The target was a beta-lactamase-inhibitor-like, PepSY-like domain-containing protein from a Bacteroidales bacterium. Its site was largely helical, with adjoining loops and strands, and mixed hydrophobic side chains with charged ones, many of them acidic.

Target sequence: MKKLFSIILLAVCLLVGSQTSDARQLSRQDIPEFVKAFNQQLPQSVGNGMKLQKVELANGGSVFQCVFSLDPSVLGTTSGELISEFSKLSREDRKELFGAEINELRALVPIPVKILISFPDGKSFVVKTDDL

The starting design was a 94-residue helical minibinder: SAIKRALRELYELIKERSDGEEGRELRKILERLIEADDEEEISDESMDRFISYLRKLYKDKEIRRVIIRILIFMLFSDSRFARRFFRRFFRRFR

Structure prediction before any mutation:
């Protein structure tokens, strides 16, 4: 399991395991309280200069959004260049990088999951995952 | 692998755009990285040279784009090579 997703997956798995014996997903009713409680422990470093900033219910509560942050200057680049190169990643590349982890999270969370990368300049980028 | 595909692209760009001793040395490092099953075969000295050459080539727009893509792939990597790389890379860019 890659470091970026390990803390989210662990927390969600533990909560699902505490529900009834035949539960396979986090209860929709429990998502807001999970988000609130989990965010109290954030932000946390997830390695290689990235932090998990927060999880949130986005788009009117219909999307479970994981927000990471990265400072482009530590890579010698800009947010614009990173966004450009992130958006050029092929489906094969994106599947290799985080396809398994996204699908594990989707199996546990009953609403759509999105990944957002945020930058210090206020820009952000949603990683395309709907085809994985 | 995504990293190896990007490393091959970088190799071809350097082959076309850098024909000096530094370009040849960088291509040999890239060949080892592309073909290696074992990530730790690159020495610390070679890693430092690799990073130094990448920094010099960062001004070329197309090479810079491919380097950034490699960095993105390594951000998501849990490999010993990626950890060694970023430990040394961050020192040189700060």
């Amino acid at each position: 399991m890659k470091k970026l997703f390990s803390i989210i997956l662990l927390a969600v798995c533990l909560l699902v395991g505490s529900q009834t014996s035949d539960a396979r997903q986090l209860s929709r009713q429990d998502i807001p309280e999970f988000v609130k409680a989990f965010n109290q422990q954030l932000p946390q470093s997830v390695g290689n200069g990235m932090k998990l900033q927060k999880v949130e219910l986005a788009n009117g509560g219909s999307v479970f959004q994981c927000v990471f942050s990265l400072d482009p200057s530590v890579l010698g680049t800009t947010s614009g260049e990173l966004i450009s190169e992130f958006s050029k990643l092929s489906r094969e590349d994106r599947k290799e990088l985080f396809g398994a982890e996204i699908n594990e999270l989707r199996a546990l969370v009953p609403i759509p999951v999105k990944i957002l990368i945020s930058f210090p300049d206020g820009k952000s980028f949603v990683v395309k995952t709907d085809d994985l | 692998s995504a990293i190896k595909r990007a490393l091959r692209e970088l190799y071809e760009l350097i082959k076309e755009r850098s024909d000096g001793e530094e370009g040849r040395e960088l291509r040999k490092i890239l060949e080892r990285l592309i073909e290696a099953d074992d990530e730790e075969e690159i020495s610390d000295e070679s890693m430092d040279r690799f990073i130094s050459y990448l920094r010099k080539l960062y001004k070329d727009k197309e090479i810079r784009r491919v380097i950034i893509r490699i960095l993105i792939f390594m951000l998501f990597s849990d490999s010993r090579f990626a950890r060694r790389f970023f430990r040394r890379f961050f020192r040189r860019f700060r």

All structures and changes in binding were computed, and none was measured. Each step made substitutions in the template, the best binder up to that point.

Taken together, Tyr58→Arg and Arg65→Phe were predicted to disfavor binding strongly. In the binder's third helix, Tyr58 had hydrogen-bonded to the backbone of target Leu75 and rested against Gly76; arginine bonded to the Gly76 backbone instead. In the fourth helix, Arg65 had lain against target Glu85, near Lys88, and phenylalanine put an uncharged ring against Glu81 and Glu85. The two effects could not be separated here, and neither substitution was kept.

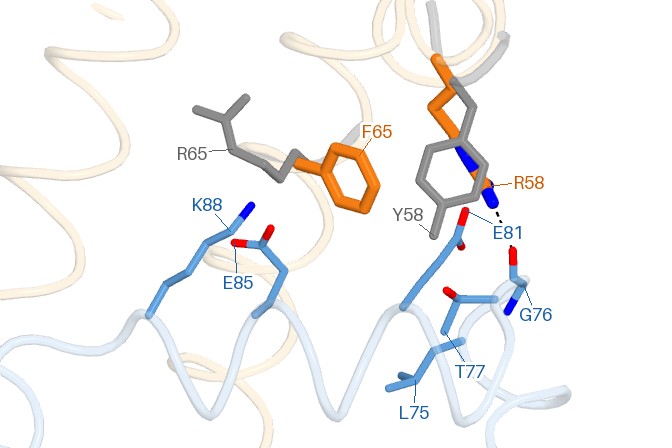
Tyr58→Arg and Arg65→Phe near target Leu75, Gly76, Glu81 and Glu85, with old side chains gray, new ones orange and target residues blue. Dashes in these pictures mark polar contacts in a single prediction; the description keeps to bonds found in a majority of the models.

Following Phe90→Met, the binder was predicted to bind more strongly. This fifth-helix residue still touched target Val74 and Leu75, but now met Gly49 in place of Asn48. Flexible methionine may have fitted this surface more easily than a rigid ring. The variant became the template.

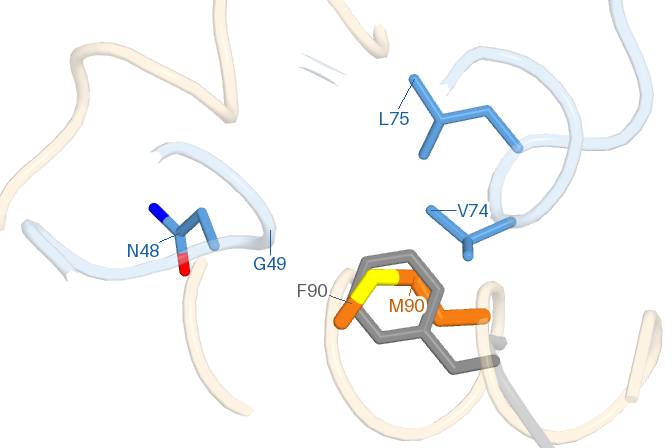
Phe90→Met beside target Asn48, Gly49, Val74 and Leu75.

In the variant with Tyr58→Arg and Phe73→Ile, predicted recognition of the target improved over the template. Arg58 held no lasting contact. In the fourth helix, Phe73 had spanned target Leu89, Asp93 and Leu97, whereas isoleucine touched only Leu97. Elsewhere, binder Arg5 regained a salt bridge to target Glu92, but two backbone hydrogen bonds to target Asn48 disappeared. The contacts did not readily explain the gain, and neither substitution could be credited alone. Both were carried forward.

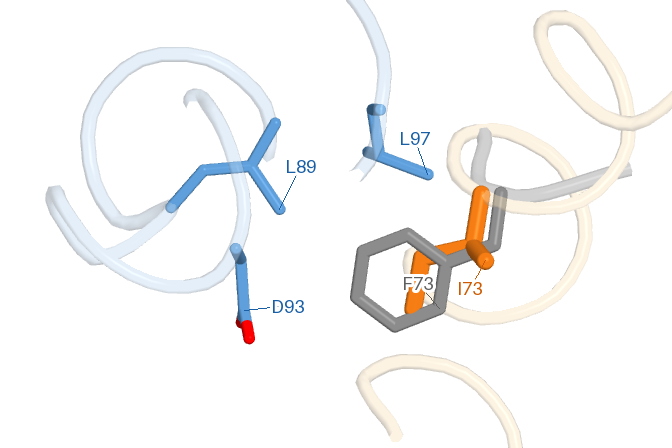
Phe73→Ile beside target Leu89, Asp93 and Leu97.

With Leu75→Trp, modelled binding came out weaker than for the template. This fourth-helix leucine had rested on target Asn48. Tryptophan hydrogen-bonded to that residue's backbone and also reached the target's Met50, Leu70, Leu75 and Leu82. The extra contacts brought no benefit, perhaps because the bulky ring was hard to accommodate, and leucine stayed.

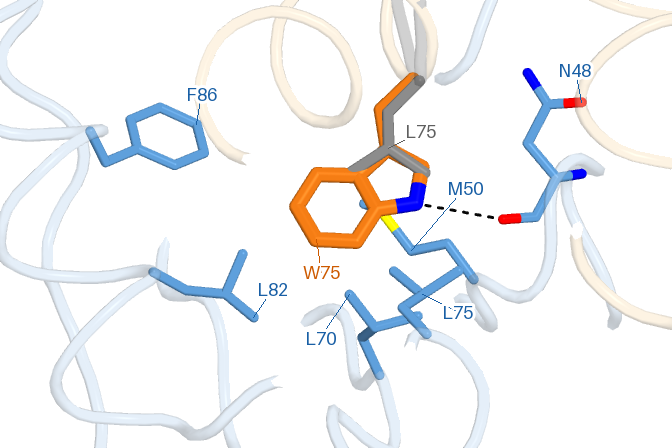
Leu75→Trp among target Asn48, Met50, Leu70, Leu75 and Leu82.

After Phe76→Tyr and Phe89→Met, the predicted affinity was much lower. At the end of the fourth helix, tyrosine kept the phenylalanine's target partners, Leu4, Phe86, Leu97 and Phe98, but brought a hydroxyl into that hydrophobic cluster. In the fifth helix, methionine lost the hold that Phe89 had on target Leu75. Either could have been costly, and both were dropped.

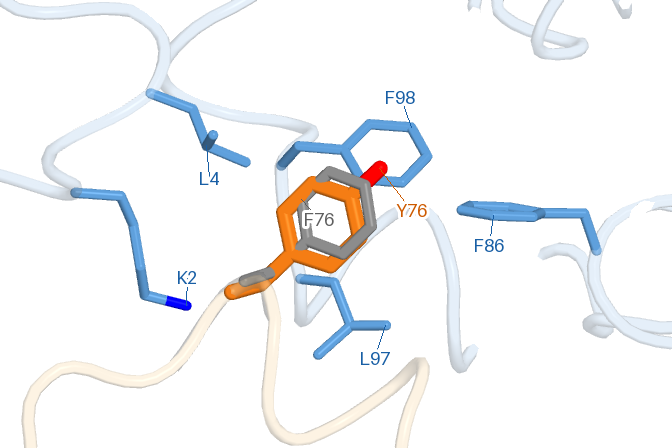
Phe76→Tyr among target Leu4, Phe86, Leu97 and Phe98.

Arg65→Tyr and Ile72→Val, compared with the template, produced far looser computed binding. Tyrosine replaced a positive charge with a ring lying against target Glu81 and Glu85. In the middle of the fourth helix, Ile72 had touched target Leu82, Glu85 and Phe86, while the shorter valine reached only Phe86. Lost charge and thinner packing were both plausible causes. The template was unchanged.

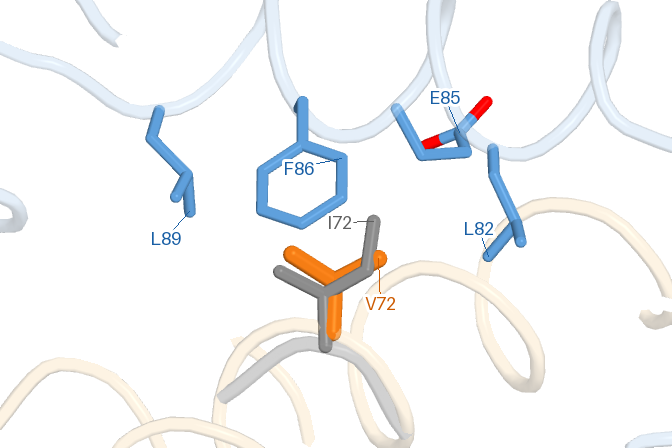
Ile72→Val beside target Leu82, Glu85, Phe86 and Leu89.

As a pair, Ala2→Gly and Arg65→Ile appeared in the prediction to disfavor binding heavily. The variant could not be placed reliably on the target, so its contacts were unknown. In the first helix, Ala2 had touched target Asp93 and made a backbone hydrogen bond to Glu96. Glycine may have loosened that helix, while isoleucine removed the charge next to target Glu85. The pair was discarded.

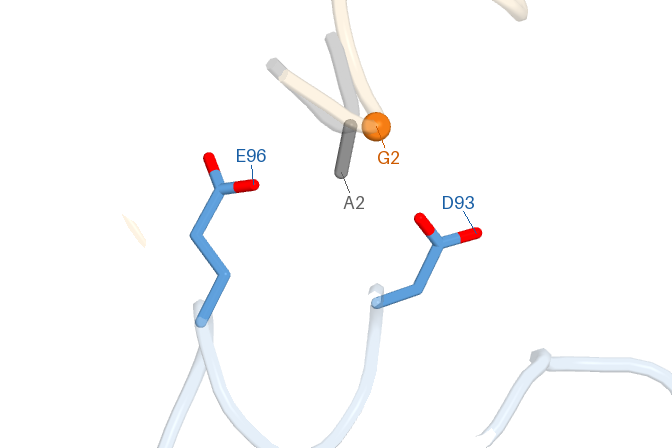
Ala2→Gly near target Asp93 and Glu96, with the variant laid onto the earlier design's pose.

Following Arg64→His, the binder was expected to bind about as strongly as before. In the fourth helix, Arg64 had formed a salt bridge with target Glu81 and a hydrogen bond to the Gly76 backbone. Histidine hydrogen-bonded to Glu81, and binder Arg58 took over the bond to Gly76, which may have compensated. The template kept Arg64.

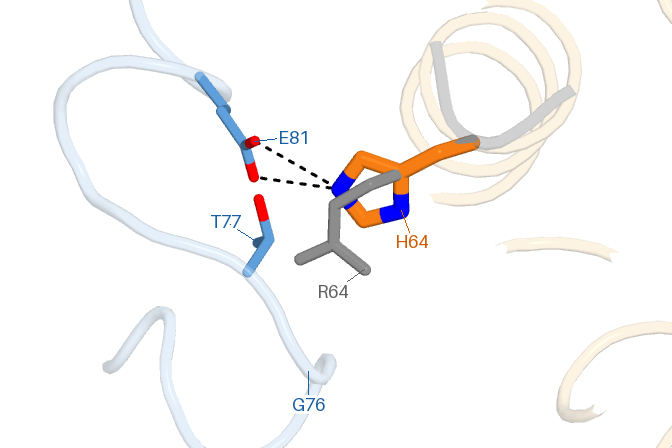
Arg64→His beside target Gly76, Thr77 and Glu81.

In the Ile73→Ala variant, modelled recognition was poorer than in the template. Isoleucine had sat against target Leu97, which alanine only grazed. A methyl group was probably too small to cover that hydrophobic spot, so Ile73 remained.

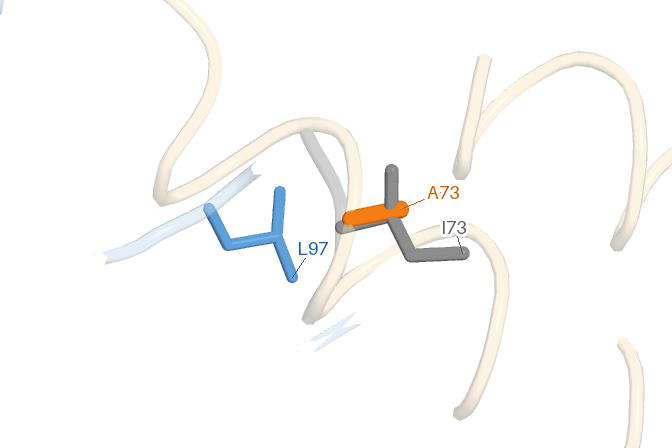
Ile73→Ala beside target Leu97.

With Leu75→Pro, predicted binding came out much weaker. Proline still met target Asn48 and added Gly47, but binder Ile72 lost target Leu82 and binder Phe76 lost target Leu4. Proline lacks the amide hydrogen that a helix relies on, and it may have distorted the end of the fourth helix and shifted these neighbors. It was not adopted.

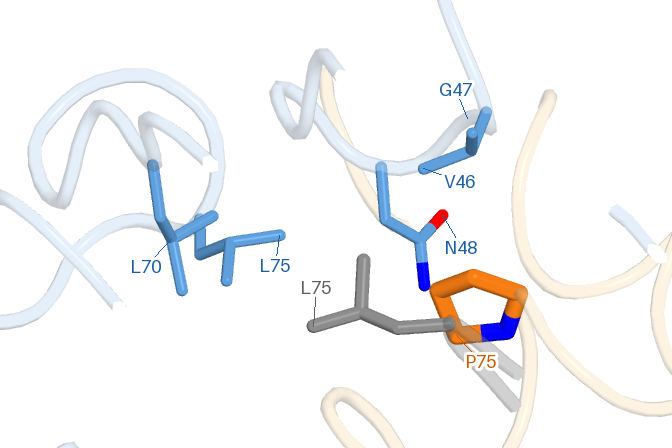
Leu75→Pro near target Val46, Gly47, Asn48, Leu70 and Leu75.

After Arg5→Lys and Asp78→Pro, the computed affinity was lower. From the first helix, Arg5 had formed salt bridges with target Glu92, Asp93 and Glu96, whereas lysine retained only Asp93. In the loop after the fourth helix, Asp78 had brushed target Met1 and Lys2, and proline settled against Met1. Arginine's broad charged group may have suited the acidic cluster better, though the proline could also have been responsible. Neither was retained.

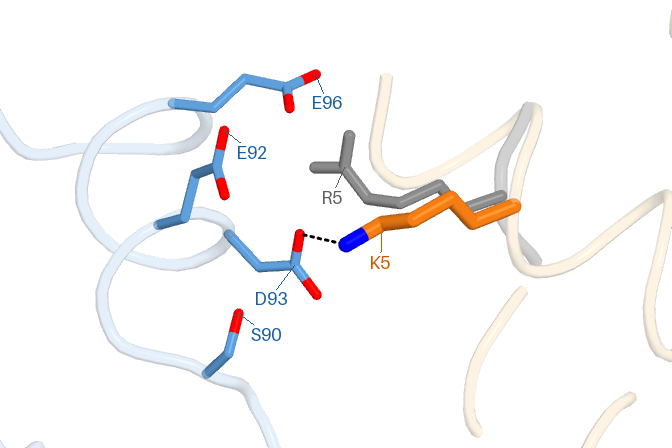
Arg5→Lys near target Ser90, Glu92, Asp93 and Glu96.

Arg69→His and Asp78→Val produced far looser predicted binding than the template, and no dependable arrangement of the complex emerged. In the fourth helix, Arg69 had made a salt bridge with target Glu85, which the shorter, mostly neutral histidine was unlikely to reproduce. Valine removed a negative charge near target Lys2. Their shares in the loss were unresolved, and both were set aside.

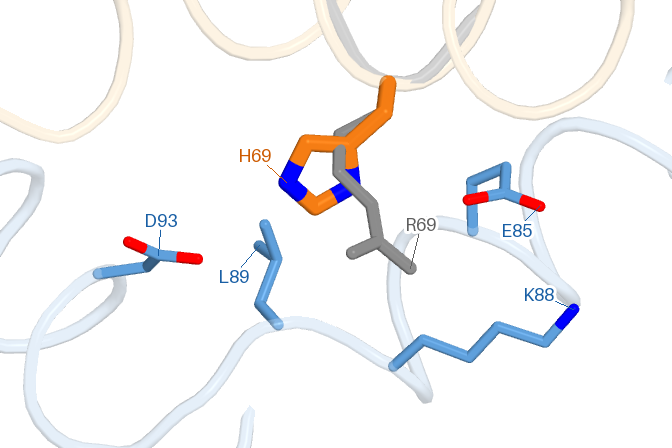
Arg69→His near target Glu85, Lys88, Leu89 and Asp93.

Taken on its own, Arg65→Phe was predicted to disfavor binding strongly. The ring again lay on target Glu81 and Glu85, and this time no other substitution was involved. Although Arg65 sat near the like charge of target Lys88 and formed no salt bridge, its positive charge probably complemented the two glutamates. That reading also fitted the large losses in the pairs containing phenylalanine, tyrosine or isoleucine here. Arg65 stayed.

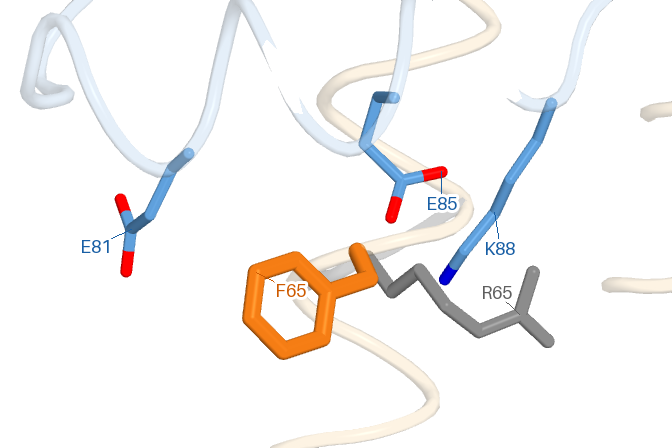
Arg65→Phe beside target Glu81, Glu85 and Lys88.

Following Ile72→Phe, the binder was expected to bind much more weakly, and its position on the target became uncertain. Isoleucine had fitted against target Leu82, Glu85 and Phe86, where a phenyl ring may have been too large. Together with the earlier pair containing valine, this suggested a narrow size preference. Ile72 was kept.

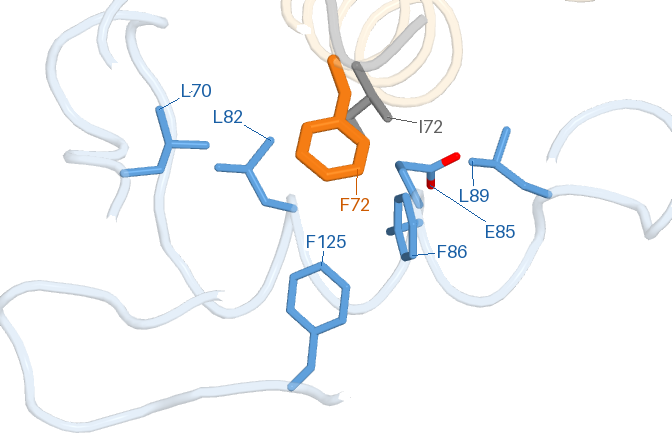
Ile72→Phe among target Leu70, Leu82, Glu85, Phe86, Leu89 and Phe125.

In the Ile73→Trp variant, predicted recognition was far poorer than in the template. Tryptophan still touched target Leu97, but binder Arg5 lost its salt bridges to target Glu92 and Glu96. The large ring may have displaced that neighboring part of the interface. The template retained isoleucine, whose middling size seemed to suit the position better than either extreme.

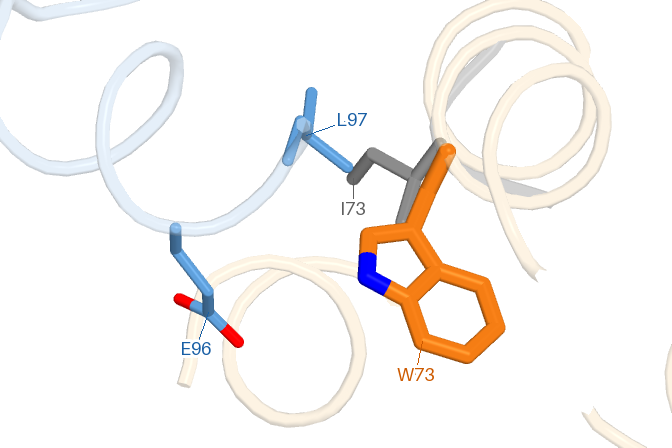
Ile73→Trp beside target Glu96 and Leu97.

With Phe93→Asn, computed binding came out stronger than for the template. Near the end of the fifth helix, phenylalanine had only skimmed target Gly76. Asparagine lay against target Val74 and hydrogen-bonded to its backbone. Binder Met74 and Ser77 also recovered backbone hydrogen bonds to target Asn48, and binder Leu75 reached target Leu70. A small polar group apparently served this edge better than an underused ring, and the variant became the template.

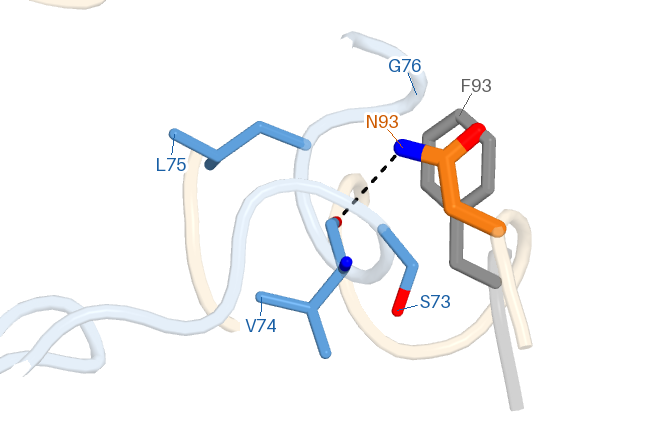
Phe93→Asn beside target Ser73, Val74, Leu75 and Gly76.

After Arg83→Pro, the predicted affinity was much lower. In the fifth helix, Arg83 had been close to the like charge of target Lys3, and proline made no persistent contact. Binder Ser77 lost its bond to target Asn48, and binder Met90 lost target Gly49 and Leu75. Disruption of the helix probably outweighed any relief from repulsion, and the substitution was dropped.

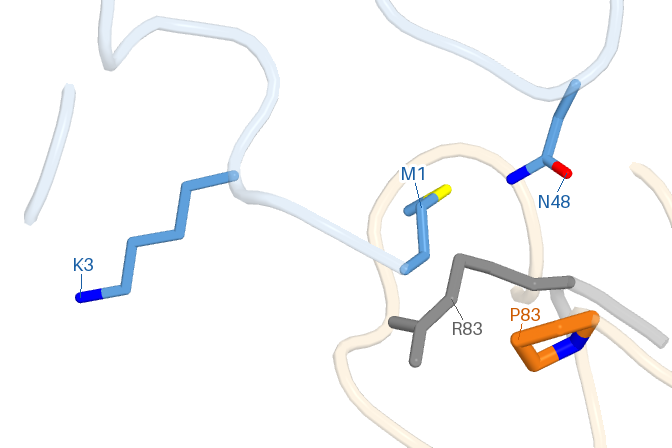
Arg83→Pro near target Met1, Lys3 and Asn48.

Arg83→Gln, compared with the template, produced roughly equivalent modelled binding. Glutamine removed the charge near target Lys3 and made only glancing contact with Asn48. This suggested that the charge mattered little and that proline's cost had come from its effect on the backbone. Arg83 was left in place.

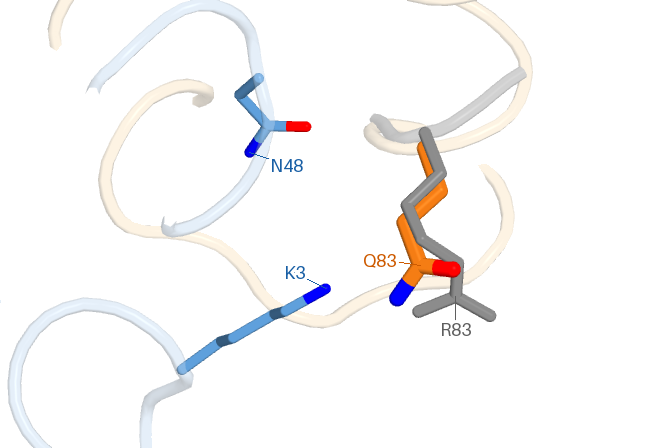
Arg83→Gln near target Lys3 and Asn48.

The best design overall carried Tyr58→Arg, Phe73→Ile, Phe90→Met and Phe93→Asn. It was predicted to bind far better than the starting design, with a confidently modelled interface.

Final sequence: SAIKRALRELYELIKERSDGEEGRELRKILERLIEADDEEEISDESMDRFISYLRKLRKDKEIRRVIIRILIIMLFSDSRFARRFFRRFMRRNR

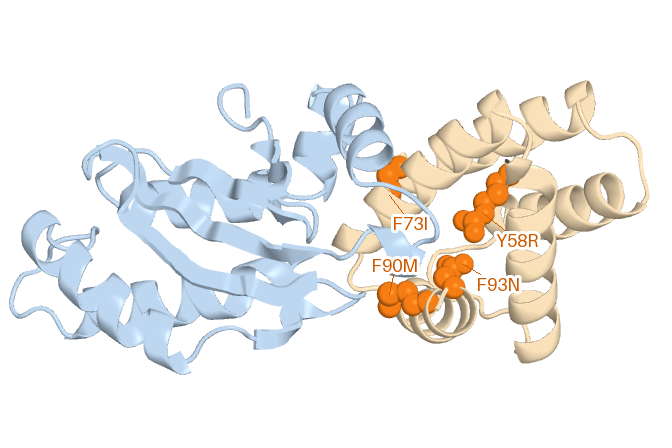
The final complex, with the target pale blue, the binder pale orange and the side chains that differ from the start as orange spheres.

The predictions favored a hydrophobic center on the binder's fourth helix, with closely matched side chains: Ile72 against target Leu82 and Phe86, Ile73 against Leu97, and Leu75 against Asn48, Met50 and Leu70. Binder Phe76 occupied the cluster of target Leu4, Phe86, Leu97 and Phe98, though it was never varied alone. Along the fifth helix, the predictions preferred flexible Met90 and hydrogen-bonding Asn93 to phenylalanines beside the target's Val74.

Around that center they favored positive charge facing the target's acidic residues, most clearly binder Arg65 beside Glu81 and Glu85. Support for binder Arg5, Arg58 and Arg69 came only from paired substitutions, while position 64 tolerated histidine and position 83 glutamine. The changes to avoid, as predicted, were a hydrophobic residue at 65, phenylalanine at 72, tryptophan at 73 or 75, alanine at 73, and proline at the helical positions 75 and 83.